# Designing a nanobody against a helical site on a Nectriaceae protein

How does a small binder grip a helical surface where acidic, basic and greasy side chains sit close together? It has to cover the hydrophobic ones while leaving the charges with partners or water. Our target is a NACHT-NTPase and P-loop NTPases N-terminal domain-containing protein from Nectriaceae, possibly just one domain of it.

The target sequence: MSVGVGVGDFIKILELVTQARKRFVDAPSQYNGISNDLRNFSNIVQDIDVLLSGCEPGPEQRANLQSIRDDSSSLLSDLLERLDKDREIGVRSTSTTQCVKKAWKRFNWGLDDVQDFRSRISLNLALLNTIEGQLSRY

The starting nanobody: QVQLVESGGGLVQPGGSLRLSCAASGFNFKIYDMNWYRQVPGQGLEWVTSIGIGGTTKYADSVKGRFTVSRDNPKSTVSLQMNSLKPEDTGVYYCMAENVLDSDDKHWGQGTQVTVSS

Backbone model:
Amino acid sequence: MSVGVGVGDFIKILELVTQARKRFVDAPSQYNGISNDLRNFSNIVQDIDVLLSGCEPGPEQRANLQSIRDDSSSLLSDLLERLDKDREIGVRSTSTTQCVKKAWKRFNWGLDDVQDFRSRISLNLALLNTIEGQLSRY
Amino acid sequence: QVQLVESGGGLVQPGGSLRLSCAASGFNFKIYDMNWYRQVPGQGLEWVTSIGIGGTTKYADSVKGRFTVSRDNPKSTVSLQMNSLKPEDTGVYYCMAENVLDSDDKHWGQGTQVTVSS
């Protein structure tokens, strides 16, 4: 079993999700659900990283963690790539409220996009919570 | 008892090199993004470089290609290799740690002086 591989992978996930959280600081209220999901996900990823430092997951848990890592990395990387198409999103220098609002209008996620993202990240969060409970019981 | 202690500063000729180190204690280093700032005489505090918890690095345009930041989580240290130093790099260099889970949780070091002059 390789604890270091699992640990290294979730530190990278934590980096991605916390970078996404920073970009959503000034987001319009229609994206508050995504901001909350990113916060909750970052917390559980941190908990998983801590647990993987101290215990080795079984083969089934390892396979599930690898699947969660791959999906979460894809989901968060796609989000960050979309945010990067408009560099004014999440830029806090001296940008006016009007510049920030215009940038978020260009981001323009509809209700279906928001729900799709939330559904995918919520599934990964639920799966990580399950594994966290399994690892913590021993 | 949180501490960030910078070291490695000194006097160096233009074109020379220095390696700064920042030793951290009293907090969970691996979840903090690490940053270097500098106070240049006659200017405000200037961001120099950052290294994220996953190893992603970012550099100010004025130092790209000359400076390299690295971190060692087991030793709770961050290092800044500074090559091809110029007089405008003169200043006090500060290490700053920011909790990725709470951006209000920041810690600053005391600074180390870098002087580039003939």
């Amino acid at each position: 079993m390789s604890v270091g591989v699992g640990v290294g992978d979730f530190i990278k996930i934590l980096e991605l999700v916390t970078q996404a959280r920073k970009r959503f600081v000034d987001a319009p209220s229609q994206y508050n659900g995504i901001s909350n999901d990113l916060r909750n996900f970052s917390n559980i990823v941190q908990d998983i990283d801590v647990l993987l430092s101290g215990c080795e997951p079984g083969p089934e848990q390892r396979a599930n963690l690898q699947s969660i890592r791959d999906d979460s990395s894809s989901l968060l990387s796609d989000l960050l790539e979309r945010l990067d198409k408009d560099r004014e999103i999440g830029v806090r220098s001296t940008s006016t409220t009007q510049c920030v609002k215009k940038a978020w209008k260009r981001f323009n996620w509809g209700l279906d996009d928001v729900q799709d993202f939330r559904s995918r990240i919520s599934l990964n969060l639920a799966l990580l919570n399950t594994i966290e409970g399994q690892l913590s019981r021993y | 008892q949180v501490q960030l202690v910078e070291s490695g500063g000194g006097l160096v000729q233009p074109g020379g090199s220095l390696r700064l180190s920042c030793a951290a204690s009293g907090f969970n280093f691996k979840i903090y993004d690490m940053n270097w700032y500098r106070q240049v005489p006659g200017q405000g505090l200037e961001w120099v470089t950052s290294i994220g918890i996953g190893g992603t690095t970012k550099y100010a345009d004025s130092v790209k290609g000359r400076f390299t930041v690295s971190r060692d989580n087991p030793k709770s240290t961050v290092s800044l290799q500074m090559n091809s130093l110029k007089p405008e790099d003169t200043g006090v260099y500060y290490c700053m740690a920011e909790n990725v889970l709470d951006s209000d949780d920041k810690h600053w070091g005391q600074g180390t002086q870098v002087t580039v002059s003939s």

Every structure and binding outcome here comes from computation, not experiment. Numbering runs sequentially along each chain rather than by an antibody scheme.

At the start, the binder's K30 (CDR1) pairs with target D49, and its D33 with target K22. CDR2 gathers around target E15, while CDR3 rests against target T18, S42 and Q46. Each step changes the binder and is compared with the best design so far.

1. We begin with L101V in CDR3, where the leucine lies against target S42 and Q46. The variant is a far poorer predicted binder, so leucine stays. No reliable pose emerges. Valine is shorter and branches next to the backbone, so it may fail to reach that helix.

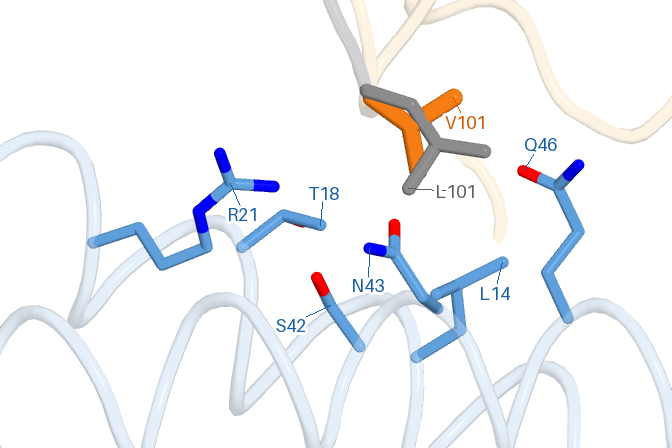
L101V near target S42 and Q46, with the old side chain gray, the new one orange and target residues blue. Here and below, any dashes link polar atoms that lie close in one sampled model; some don't hold up in repeat predictions, and the text doesn't count them.

2. Next comes G54M/L101I. The backbone of G54, in CDR2, hydrogen-bonds to target E15, and L101 touches target S42 and Q46. We get a far poorer predicted binder, with no dependable pose, and discard it. Methionine may strain a turn suited to glycine, or isoleucine may branch too early.

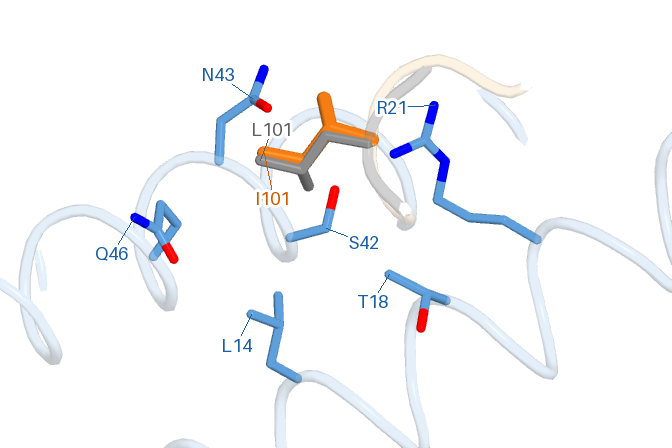
L101I, overlaid on the earlier pose, near target S42 and Q46.

3. In I31R/L101R, arginines replace CDR1's I31, which grazes target L14 and Q46, and the leucine against target S42 and Q46. This too is a far poorer predicted binder, and is dropped. Its position is uncertain, though added positive charge near target R21 could be costly.

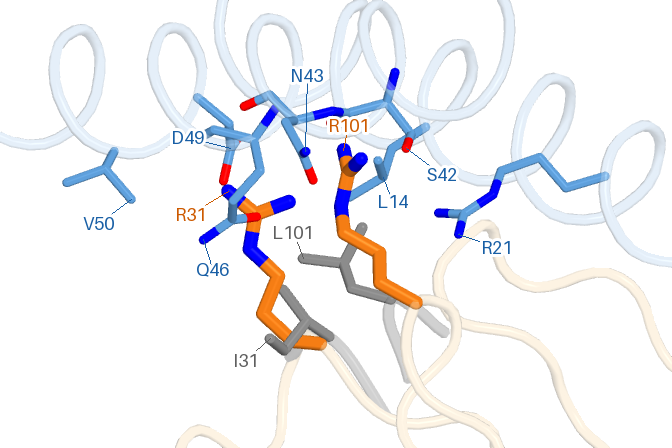
I31R and L101R, overlaid on the earlier pose, with target L14, R21 and Q46.

4. G55D/T56I alters CDR2. Both old residues hydrogen-bond to target E15 through their backbones, and T56 also uses its side chain. The pair gives a far poorer predicted binder and is not kept. With no trustworthy pose, we can only suspect the lost hydroxyl or the new acid near the target's glutamate.

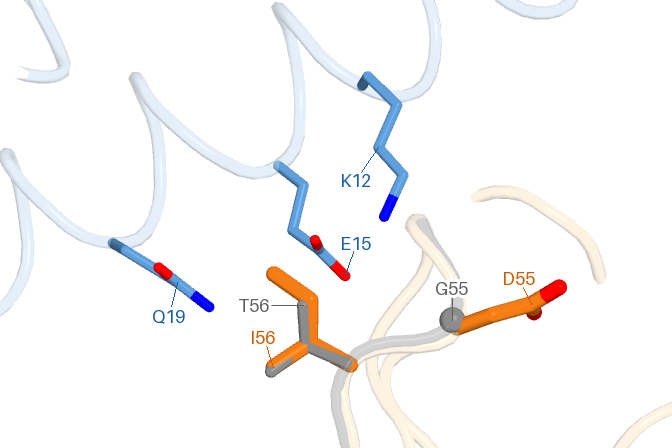
G55D and T56I, overlaid on the earlier pose, beside target K12, E15 and Q19.

5. G52A/L101K changes a CDR2 glycine that just brushes target E15, along with the leucine on target S42 and Q46. The result is a far poorer predicted binder without a settled pose, so the starting design stands. Lysine near target R21 is a plausible cause, but alanine's part is not isolated.

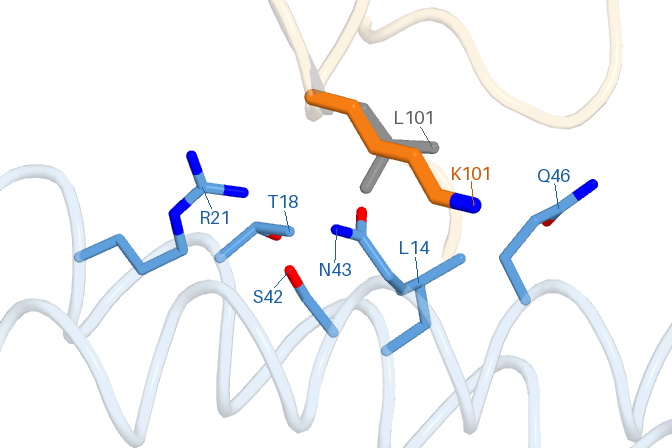
L101K, overlaid on the earlier pose, near target R21, S42 and Q46.

6. Now take G52Y/G55D. G52 hardly meets target E15, while G55 bonds to it through the backbone. This is a far better predicted binder and becomes the best design so far. Y52 lies against target E15 and Q19, and D55 keeps the backbone bond, although binder I53 loses its own. The ring plausibly covers surface that glycine left bare, but the changes come together, so neither gets sole credit.

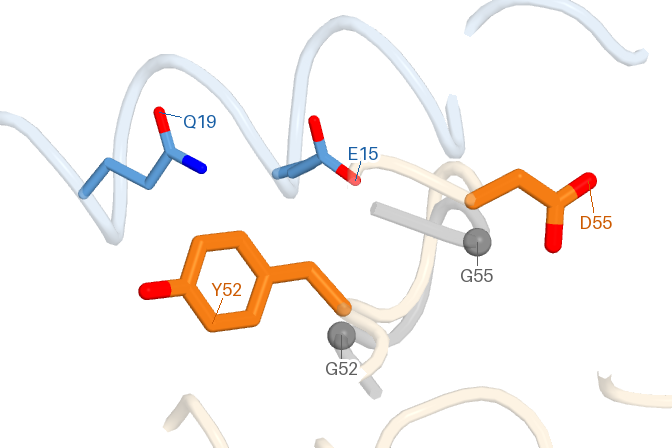
G52Y and G55D beside target E15 and Q19.

7. K30E reverses the charge of the lysine that forms a salt bridge with target D49. It makes a far poorer predicted binder, and we keep lysine. No credible pose is found, probably because an attraction has become repulsion between acids.

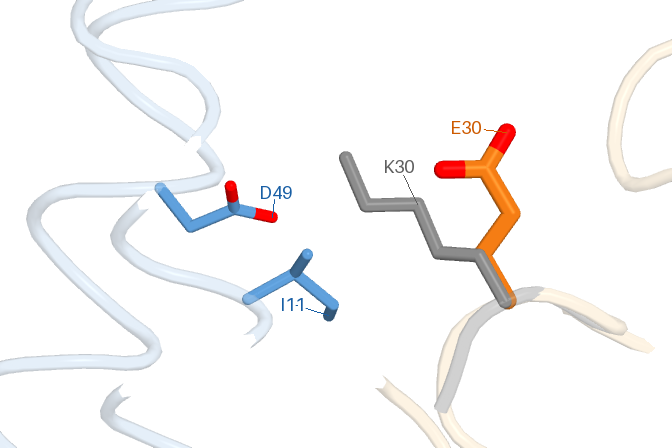
K30E, overlaid on the earlier pose, near target I11 and D49.

8. V100W enlarges a CDR3 valine that now nestles against target L14 and T18. The tryptophan version is a far poorer predicted binder and is set aside. It has no reliable pose; the ring is probably too large for the space against the helix.

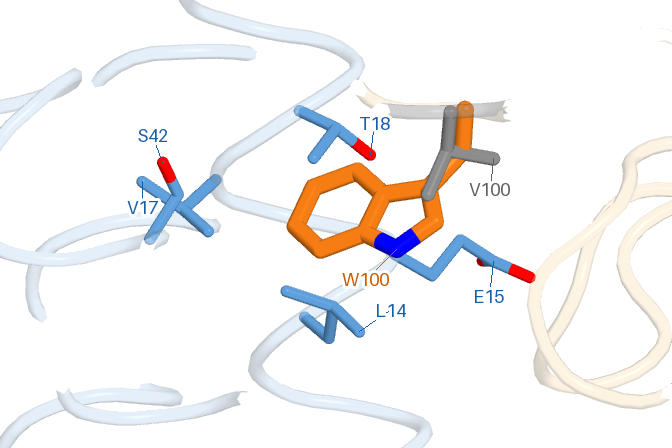
V100W, overlaid on the earlier pose, against target L14 and T18.

9. K30R/L101Q replaces the lysine paired with target D49 and the leucine currently touching target Q46. We obtain a better predicted binder and carry both changes forward. R30 keeps the salt bridge and leans on target I11. Q101 hydrogen-bonds to target R21, Q46 and S42, including the serine's backbone. Binder I31 settles against target Q46, while binder T56 loses its backbone bond to target E15. A neutral amide seems suited to this polar patch, though arginine may share the credit.

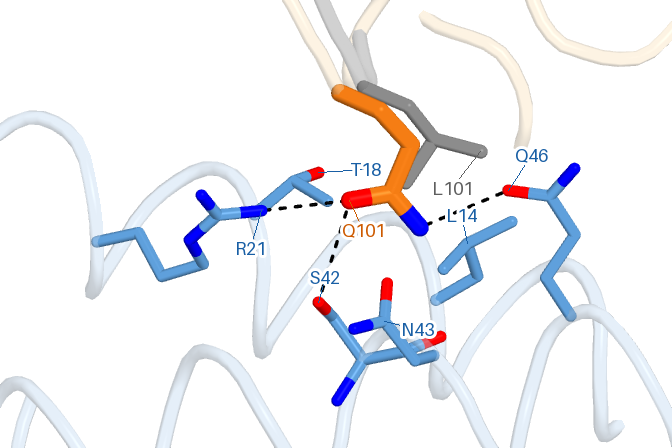
L101Q among target R21, S42 and Q46.

10. D55K/E98L removes two acids: D55, whose backbone bonds to target E15, and CDR3's E98, which pairs with target K22. The outcome is a far poorer predicted binder, which we leave behind. No pose is dependable. Losing the salt bridge could explain it, but the new lysine may also matter.

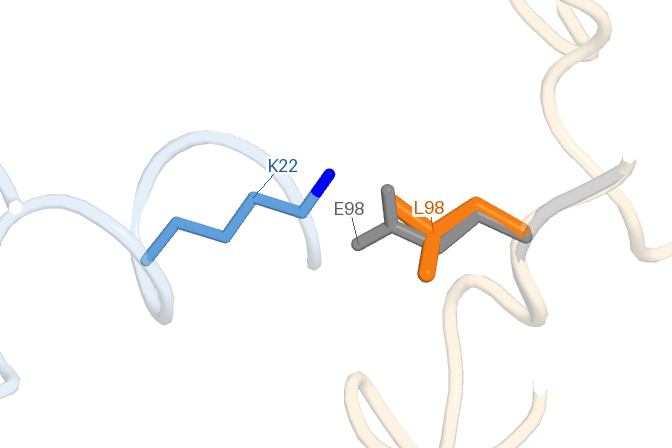
E98L, overlaid on the earlier pose, near target K22.

11. D55G/Q101L restores two starting residues. D55 has its backbone bond to target E15, and Q101 bonds to target R21, S42 and Q46. The reversion is a poorer predicted binder, so D55 and Q101 remain. Glycine keeps the backbone bond, but leucine only rests against target S42 and Q46, and binder I31 loses its packing on target Q46. This suggests that the amide's hydrogen bonds help, without excluding a role for aspartate.

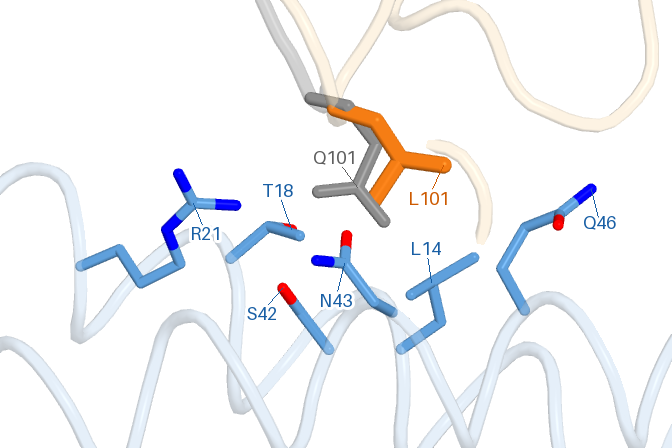
Q101L near target R21, S42 and Q46.

12. T56Y replaces a threonine now hydrogen-bonded to target K12 and E15. Tyrosine yields a far poorer predicted binder, and threonine stays. Y56 only grazes target E15. Binder Y52 comes off target E15 and Q19, and binder D55 loses its backbone bond. New packing by binder I31 on target L14 and binder Q101 on target S42 does not compensate. The ring apparently holds its hydroxyl too far out and displaces the loop.

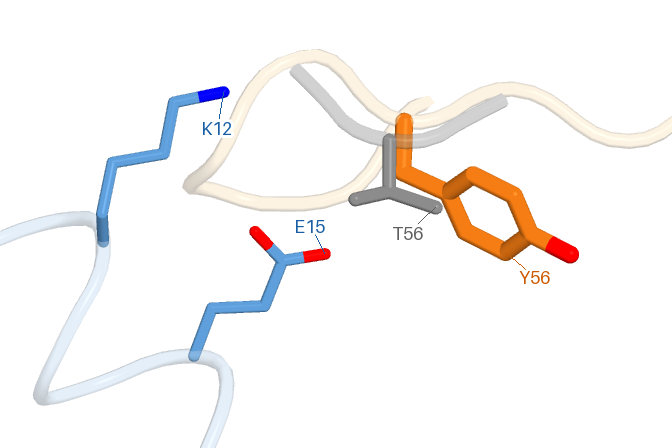
T56Y beside target K12 and E15.

13. D55Y/T56E changes the residue whose backbone meets target E15 and the threonine bridging target K12 and E15. Here we have a far poorer predicted binder, with an uncertain pose, and neither change is kept. Glutamate might suit target K12 but repel target E15, and tyrosine could crowd the turn.

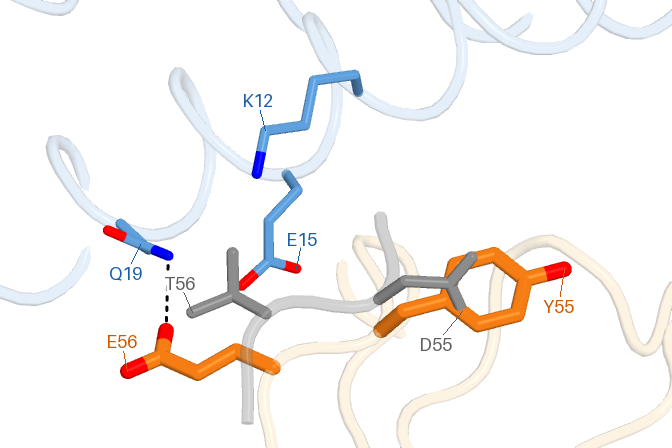
D55Y and T56E near target K12, E15 and Q19.

14. I31T/G54P swaps the isoleucine against target Q46 and the glycine whose backbone bonds to target E15. Together they produce a far poorer predicted binder, which is dropped. There is no firm pose to inspect. Proline lacks a backbone NH to donate to glutamate, and threonine offers less hydrophobic surface, so either could contribute.

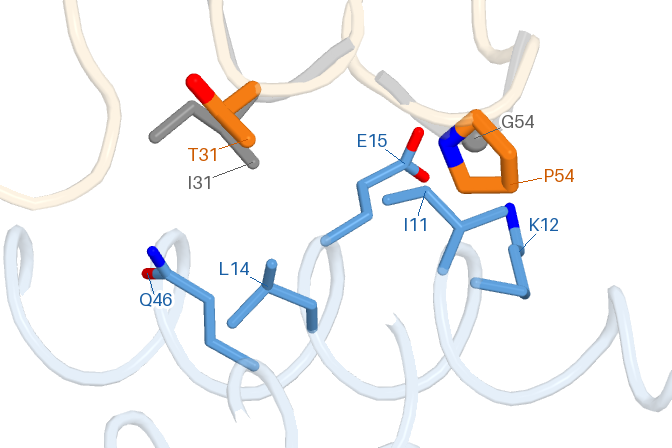
I31T and G54P, overlaid on the earlier pose, with target L14, E15 and Q46.

15. Consider R30S/I53Y. R30 touches target I11 and pairs with target D49, while CDR2's I53 lies across target I11, L14 and E15. The design is a far poorer predicted binder, so both old residues stay. No convincing pose appears. Serine cannot form the salt bridge, and tyrosine may overfill isoleucine's place.

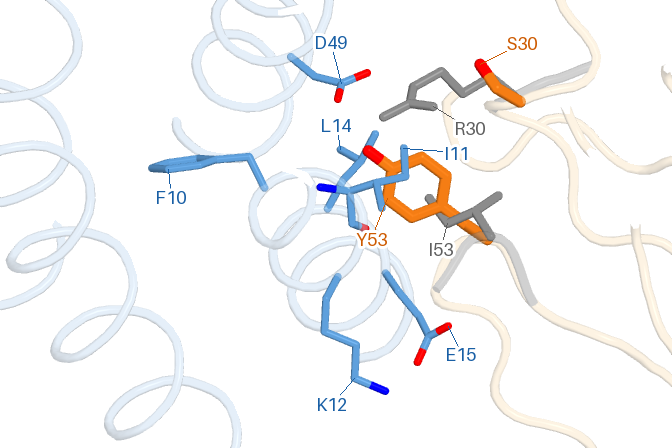
R30S and I53Y, overlaid on the earlier pose, with target I11, L14, E15 and D49.

16. Y52G/V100T replaces the ring on target E15 and Q19 and the valine on target L14 and T18. A far poorer predicted binder results, and we discard it. G52 scarcely reaches target E15, and T100 retains only target T18. Binder I53 regains its backbone bond to target E15, but binder R30, D55 and T56 lose contacts with target I11, E15 and K12, respectively. Reduced packing at either changed position may loosen the whole interface.

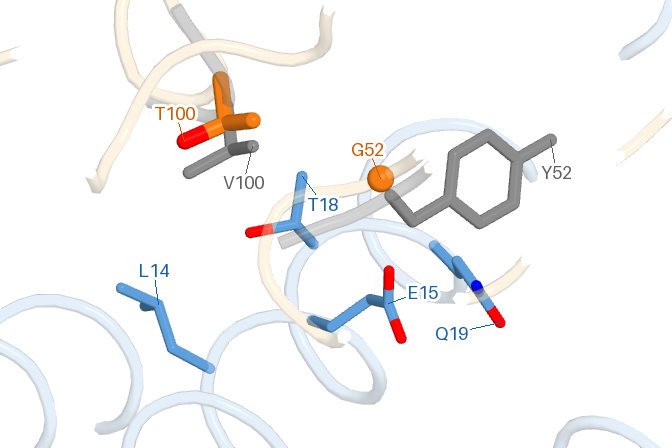
Y52G and V100T near target L14, E15, T18 and Q19.

17. I31Y enlarges the CDR1 isoleucine that rests on target Q46. It is a better predicted binder, and we keep it. Y31 spreads across target I11, L14, Q46, D49 and V50, and hydrogen-bonds to D49. Binder T56 recovers its backbone bond to target E15 and binder Q101 packs against target S42, although binder K106 comes near the like-charged target R92. Tyrosine seems to suit a greasy patch with an acidic edge.

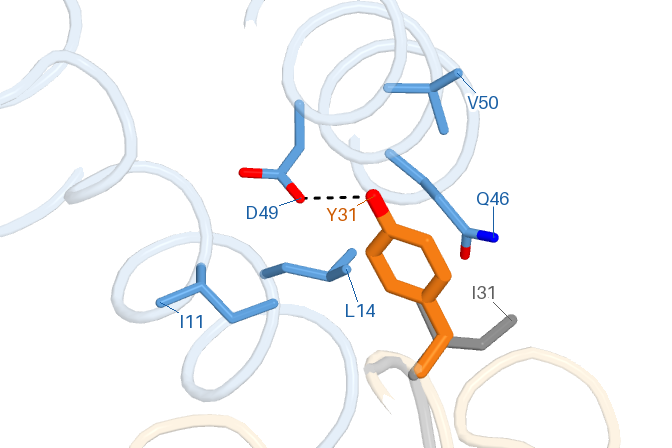
I31Y among target I11, L14, Q46, D49 and V50.

The design from step 17 is the best overall. Carrying K30R/I31Y/G52Y/G55D/L101Q, it is a far better predicted binder than the start, and its interface is modelled with confidence.

The final sequence: QVQLVESGGGLVQPGGSLRLSCAASGFNFRYYDMNWYRQVPGQGLEWVTSIYIGDTTKYADSVKGRFTVSRDNPKSTVSLQMNSLKPEDTGVYYCMAENVQDSDDKHWGQGTQVTVSS

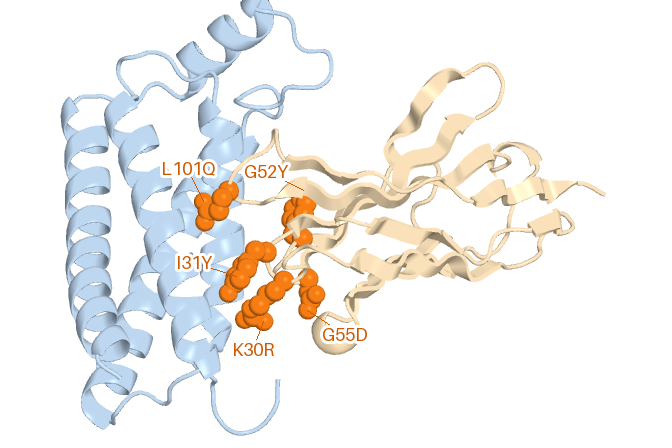
The whole final complex, with the target pale blue, the binder pale orange and side chains that differ from the start as orange spheres.

So what does this target want? In CDR1, the predictions favor a positive side chain at binder position 30, facing target D49, and tyrosine at 31, covering the patch formed by target I11, L14 and V50. In CDR2, they favor tyrosine at 52 against target E15 and Q19, isoleucine at 53, and a turn at 54–56 that offers its backbone to target E15, with threonine's hydroxyl at 56.

The favored design also keeps acids at binder positions 33 and 98 for target K22, a compact valine at 100 against target T18, and glutamine at 101 among target R21, S42 and Q46.

The predictions argue against an acid at binder position 30, large rings at 56 or 100, and valine at 101. Proline at 54 and positive charge at 101 also look unpromising, though those were tried only alongside other changes.